# Varying a minibinder against RecN

The target was the DNA repair protein RecN from Acidimicrobiia, possibly a single domain of it.

Target sequence: MTDRISALESHEHRVAELAERRARAVDRLRVESNLLAEARRAAAAPLAESVEVELERLAMPSASVEIVVEGESGDEVEIRLAPNPGLPALPIGKTASGGELSRVMLALRLVISGGPPVKVFDEVDAGIGGETARTVGEALADLGRTAQVFVVTHLPQVAALADHQIVIDKLTEPDSTKSQARVLDDGQRVIEVSRMLSGSPASSSAREHAEELLARAE

Starting binder sequence: SPSFDDLKRAFSFFARSGDDDDDDKLEFLDSLMADALSNSDDPEDVMKLIIIFVIDLFVNNDRFRRRR

Folding the sequences together gives this model.
């Protein structure tokens, strides 16, 4: 056998070995992708149900949630919201109001509680007020039992449910604007919650309401 | 804002980091949620990343609970 024939046969053996290794790697990738997709699809319904439970607390008691999981690895996902019975569930990114989106995000976060000891929430109170603000505040307080939670809010119902309240003051000076943070004592909290309720700290009915909100939060 | 591909790559990295990085994963999720709420231009792509991330955390937490 010539050296050239032997070298060609050795090369063909190496190519066949590499092709077999590639085929095994591709097959393993397909198996792992299918396992991932199955896990994601299996989780979709329980996750949607858990989100619906949390949305009930957030003043969306008739909402239904559908989580769609498709694709070879379960990476084609979509969350759909039907705000009321009889309405179709539509993609939330296209159809939800700002308040609905914020509440769904909070619901998702409540379902997967845990994580870092300090959490910051901003704009979760966008587009809500009254009773809805109270229920959102209660959900944030629940999360605060296991973590330190900072909430940016303009709603007195949310602020009153916090353990502590910080006010950011902007001081306008001739050559700059300065921001200061103050932690409020109990008396200052009554004044500030009263101001949030009425726009004026001098209102006696707003002060009484603020005292009631703060007393009920204890 | 980071591009959709950048967020998807960051998500894939965090999803593969294992259970001992759960606090980092939740911090990243919180960042994604803040971005989606503050940026109304194209929330749909960010929403897809959030949902994938939440699904994977939900699956991981369920498996973790069953083992403990």
């Amino acid at each position: 056998m010539t050296d050239r024939i032997s070298a060609l046969e050795s090369h063909e053996h190496r190519v066949a070995e590499l092709a077999e290794r590639r085929a095994r790697a591709v097959d393993r990738l397909r198996v792992e992708s299918n396992l991932l997709a199955e896990a994601r699809r299996a989780a979709a319904a329980p996750l949607a149900e858990s989100v619906e439970v949390e949305l009930e607390r957030l003043a969306m008691p008739s909402a239904s949630v559908e989580i769609v999981v498709e694709g070879e690895s379960g990476d084609e996902v979509e969350i759909r919201l039907a705000p009321n019975p009889g309405l179709p569930a539509l993609p939330i990114g296209k159809t939800a109001s700002g308040g609905e989106l914020s509440r769904v995000m909070l619901a998702l976060r409540l379902v997967i509680s845990g994580g870092p000891p300090v959490k910051v929430f901003d704009e979760v109170d966008a587009g809500i007020g009254g009773e809805t603000a109270r229920t959102v505040g209660e959900a944030l307080a629940d999360l605060g039992r296991t973590a330190q939670v900072f909430v940016v809010t303009h709603l007195p119902q949310v602020a009153a449910l916090a353990d502590h309240q910080i006010v950011i003051d902007k001081l306008t000076e001739p050559d700059s604007t300065k921001s200061q943070a103050r932690v409020l004592d109990d008396g200052q909290r009554v004044i500030e919650v009263s101001r949030m309720l009425s726009g004026s700290p001098a209102s006696s009915s707003a002060r009484e309401h603020a005292e009631e909100l703060l007393a009920r939060a204890e | 804002s980071p591009s959709f591909d950048d967020l998807k790559r960051a998500f894939s990295f965090f999803a593969r980091s294992g259970d001992d990085d759960d606090d980092d994963k939740l911090e990243f999720l919180d960042s994604l949620m803040a971005d989606a709420l503050s940026n109304s231009d194209d929330p749909e792509d960010v929403m897809k990343l959030i949902i994938i991330f939440v699904i994977d955390l939900f699956v991981n937490n369920d498996r973790f609970r069953r083992r403990r």

All structures and binding effects described here were predicted by computer, not measured.

## 1. L26G, L37F, I52F and I55V

In the starting binder, L26 lay against target G115 and P116, and L37 against L101, S102 and M105. Binder I52 touched target D75 and V77, while I55 touched R40.

With all four replaced, the modelled interaction became much weaker, and the starting design remained the running best. No reliable bound arrangement emerged, so the contacts could not explain the loss.

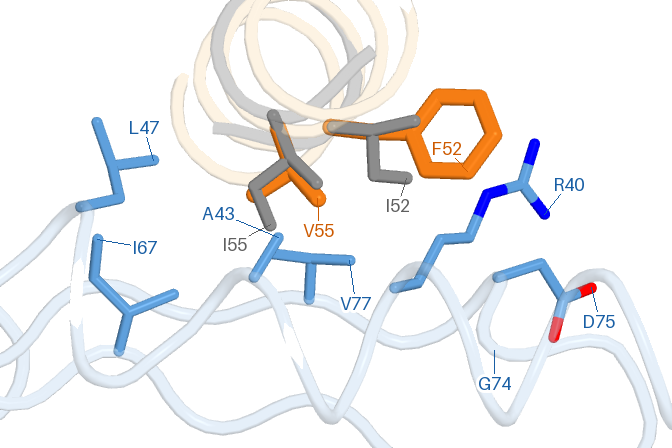
I52F and I55V near target R40, D75 and V77, with old side chains in gray, new ones in orange and target residues in blue. In every panel, a dashed line is a polar contact in that particular model; the text goes by what most predictions agree on, which may be fewer bonds.

## 2. I52L

This variant changed only I52, the third-helix residue beside target D75 and V77.

The modelled interaction strengthened, making this the running best. Leucine kept both partners and added target R40, while binder K8 gained packing and a backbone hydrogen bond with target D75. Leucine branches farther from the backbone than isoleucine, which may have seated the helix better.

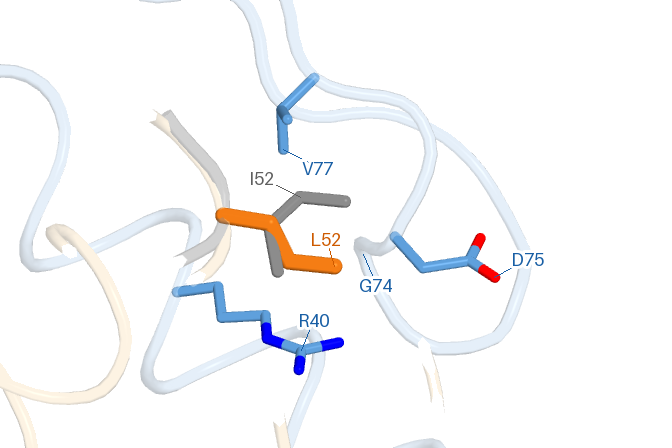
I52L with target R40, D75 and V77.

## 3. R16A

Binder R16, in the first helix, rested against target L36.

Shortening it weakened the modelled interaction, and the variant was dropped. Alanine made no lasting target contact, suggesting that arginine's long side chain had supplied useful packing.

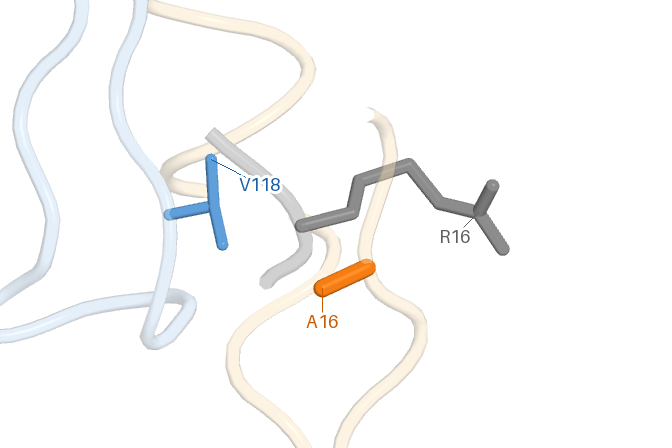
R16A, with the earlier binder superimposed on the new pose and target V118 drawn.

## 4. R16Q and L26N

Binder R16 touched target L36, and L26, in the second helix, now lay against target I112, G114 and G115.

The modelled interaction was far weaker, so neither replacement was kept. Q16 found no stable partner, while N26 hydrogen-bonded to target R109 and touched P116. The binder shifted, losing the hydrogen bonds from K8 to target D75 and from S12 to target R40. Losing R16 probably contributed, as it had alone.

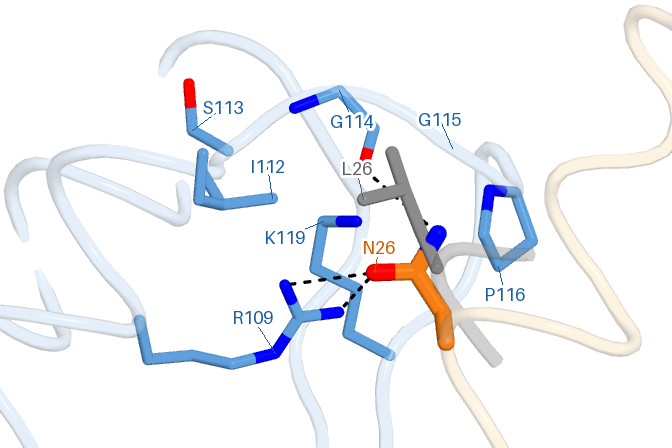
L26N with target R109, I112, G115 and P116.

## 5. K8T

Binder K8 packed against target D75, hydrogen-bonded to its backbone and formed salt bridges with D75 and E76.

Threonine made the modelled interaction much weaker and was discarded. The binder moved, leaving T8 grazing target V167 and E192, and binder S12 and R16 lost their partners. A short, neutral side chain apparently could not anchor the first helix at this acidic patch.

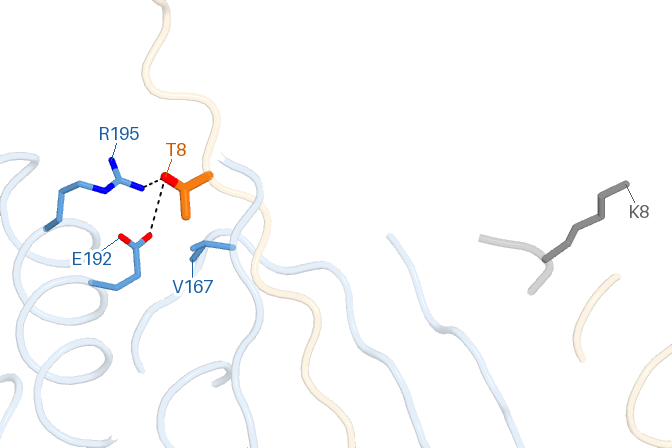
K8T, with the earlier binder superimposed on the new pose and target V167, E192 and R195 drawn.

## 6. L26Y, D30A, P43F and F64W

Binder L26 touched target I112, G114 and G115, while D30 formed a salt bridge with R109 and touched K119. Binder P43 skimmed target G93 and L101, and F64 contacted I112.

The modelled interaction weakened, leaving the running best unchanged. Y26 hydrogen-bonded to the backbone of target I112 and G115, and F43 settled against G93 and L101. However, A30 could not form the salt bridge, W64 had no steady partner, and the shifted binder lost K8's hydrogen bond to target D75. These losses may have outweighed the gains.

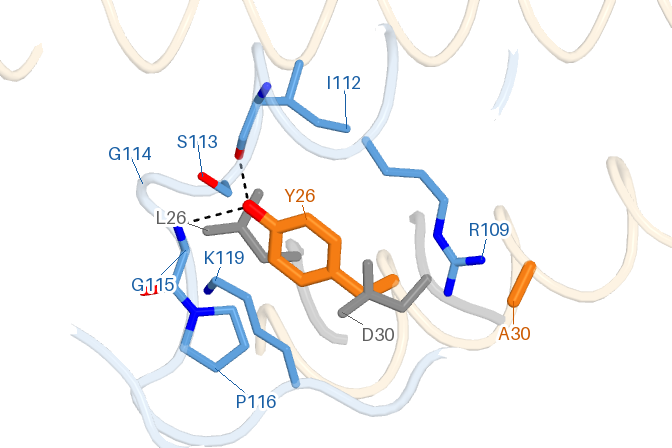
L26Y and D30A with target R109, I112, G115 and K119.

## 7. D23E and F58Y

Binder D23 only brushed target G115 and P116. F58, in the third helix, packed against target P46, L47 and V111.

Together the replacements gave a stronger modelled interaction and a new running best. E23 rested on target P116, and Y58 touched A43, L47 and V111. Glutamate's extra reach or the repositioned aromatic ring could have helped, but neither was tested alone.

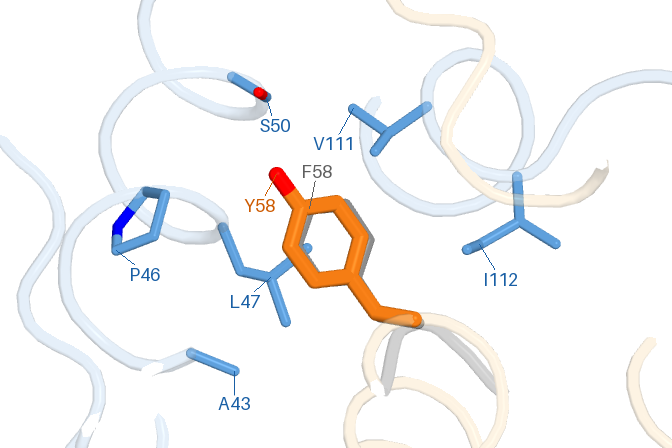
F58Y with target A43, P46, L47 and V111.

## 8. K8R

This replacement kept the positive charge of binder K8, which held target D75 through packing, a salt bridge and a backbone hydrogen bond.

The modelled interaction got weaker, so lysine stayed. Arginine preserved the packing and salt bridge but not the hydrogen bond. Together with K8T, this suggested that the site depended on lysine's geometry as well as its charge.

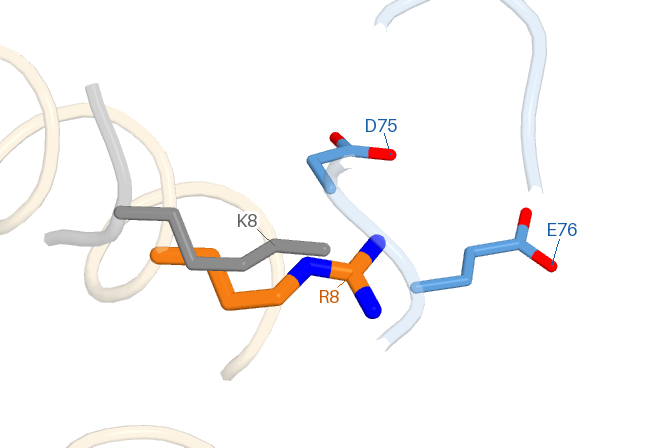
K8R with target D75 and E76.

## 9. D20K, M47L, V59I and N61Q

In the binder's third helix, M47 touched target L101 and M105, and V59 touched A39. Neither binder N61 nor the loop residue D20 had a consistent target partner.

This variant had a stronger modelled interaction and became the running best. Binder L47 added target I92, and I59 added R40 and A43. K20 still made no steady contact, and Q61 only grazed target I112 and S113. Fuller hydrophobic packing was a plausible cause, although no replacement was isolated.

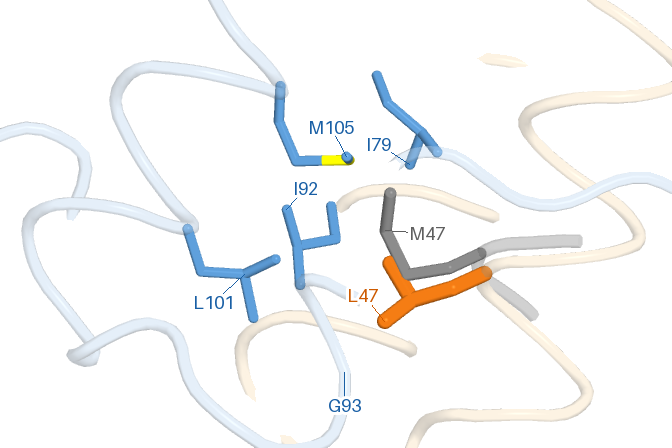
M47L with target I92, L101 and M105.

## 10. E27L, A36I, L52I and V54Y

Binder E27 and A36 lightly touched target P116 and L101, respectively. Binder L52 contacted target R40, D75 and V77, while V54 sat against target L47 and I112.

The modelled interaction weakened sharply, and the set was rejected. The binder could not be placed with confidence, leaving no contacts to interpret. L52I undid an earlier gain, and tyrosine may have been too large for position 54.

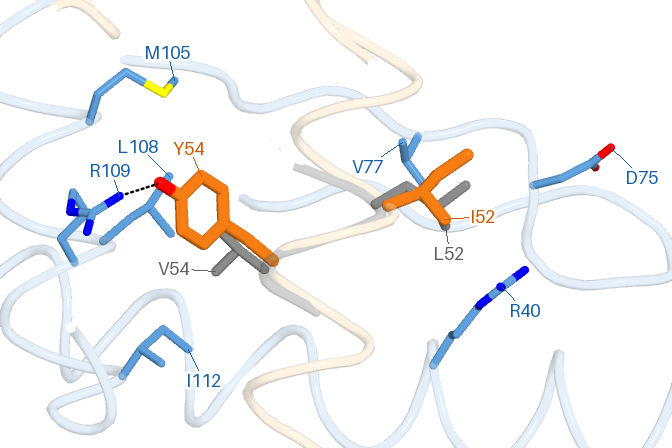
V54Y and L52I with target R40, D75, V77 and I112.

## 11. P43V, L47V, L52F and I55F

Binder P43 grazed target G93, and binder L47 touched target I92, L101 and M105. Binder L52 and I55 shared target R40 and V77, with L52 also reaching D75.

A much weaker modelled interaction followed, and the running best stood. F55 spread across a broad patch including target A43, L47, I67 and V69, but V43 remained marginal, V47 touched only G93, and F52 lost V77. Extra contact at one position apparently did not compensate for losses elsewhere.

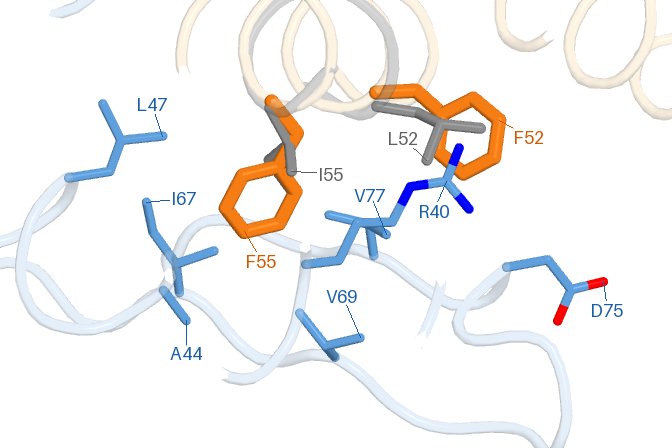
I55F and L52F with target R40, L47, I67, D75 and V77.

## 12. L47T, I51V, L52E and D56M

Binder L47 packed against target I92, L101 and M105, I51 against V77, I79 and L108, and L52 against R40, D75 and V77. Binder D56 formed a salt bridge with target R40.

The modelled interaction came out far weaker, and nothing was carried forward. T47 made only glancing contacts, and V51 lost target L108. E52 took over the salt bridge to target R40, which M56 merely brushed, while binder K8 lost its hydrogen bond to D75. Thinner hydrophobic packing and a new negative charge beside target D75 were both possible causes.

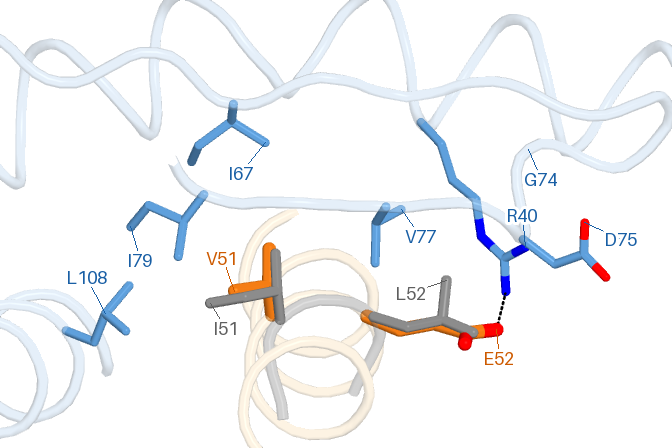
I51V and L52E with target R40, D75, V77, I79 and L108.

## 13. S12N and P43R

Binder S12 hydrogen-bonded to target R40, while P43 lay just within reach of target G93.

The pair weakened the modelled interaction and was set aside. R43 packed against target L101, but N12 had no stable contact. Binder K8 also lost its hydrogen bond to target D75, and R16 left L36, so a loosened first helix may have been responsible.

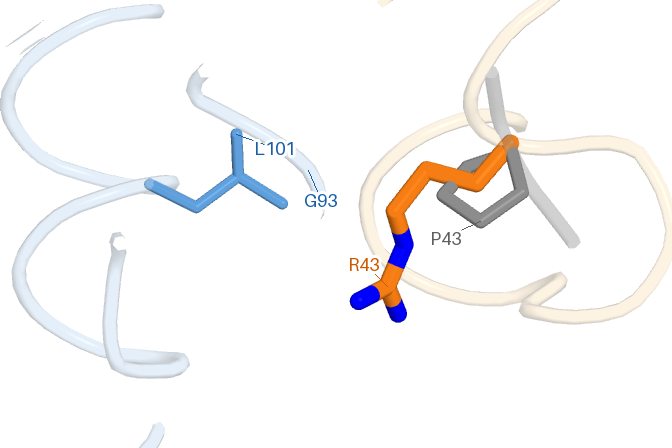
P43R with target G93 and L101.

## 14. M33K

Binder M33, in the second helix, nestled against target M105, L108 and R109.

With lysine there, the modelled interaction was much weaker, and methionine was retained. The binder shifted, leaving K33 in faint contact with target D122. A positive charge was probably ill suited to a hydrophobic patch bordered by arginine.

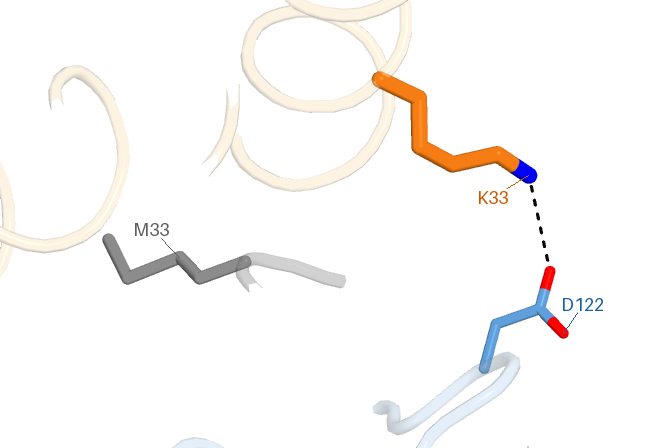
M33K, with the earlier binder superimposed on the new pose and target D122 drawn.

## 15. D30N, E44K, V54R and I55M

Binder D30 formed a salt bridge with target R109, and E44 touched K94 near the like-charged E78. Binder V54 contacted target L47 and I112, and I55 contacted R40 and V77.

The modelled interaction became far weaker, so the running best held. No dependable pose was found, and the cause remained uncertain. Removing the salt bridge and placing arginine against a hydrophobic surface were both chemically plausible penalties.

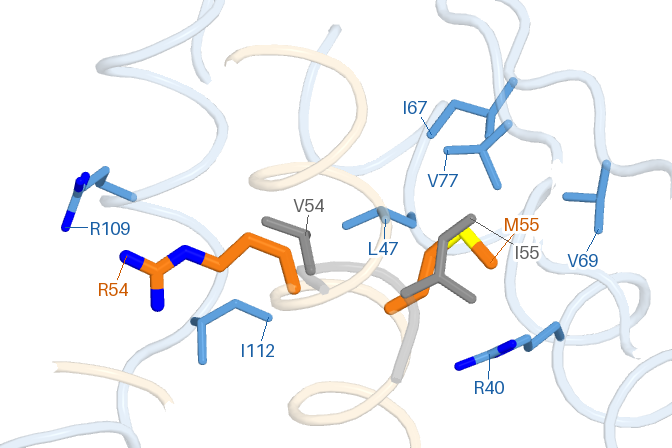
I55M and V54R with target R40, L47, V77 and I112.

## What the predictions favor

Variant 9 was the best overall, carrying D20K, D23E, M47L, I52L, F58Y, V59I and N61Q. Its modelled interaction was much stronger than the starting design's, and its interface was confidently predicted.

Final binder sequence: SPSFDDLKRAFSFFARSGDKDDEDKLEFLDSLMADALSNSDDPEDVLKLIILFVIDLYINQDRFRRRR

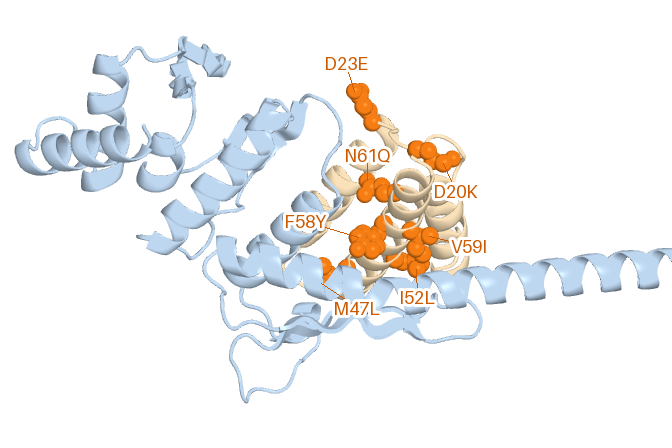
The final complex, with the target in pale blue, the binder in pale orange and side chains differing from the start as orange spheres.

The predictions favored a hydrophobic core. Binder M33, L37, L47 and I50 gathered around target M105, while I51, L52 and I55 covered target V77. Binder V54, L57 and Y58 met target I112, and I59 lay against A39 and A43. At position 52, leucine did better than isoleucine.

Around this core, the favored design had lysine at binder position 8 for target D75, serine at 12 and aspartate at 56 for R40, arginine at 16 for L36, and aspartate at 30 for R109. Binder E23 and L26 rested on target P116.

Single replacements argued most clearly against lysine at 33, alanine at 16, and threonine or arginine at 8. Combined replacements suggested, less firmly, avoiding short side chains at 47, phenylalanine or glutamate at 52, bulky or charged residues at 54, and loss of the negative charge at 30.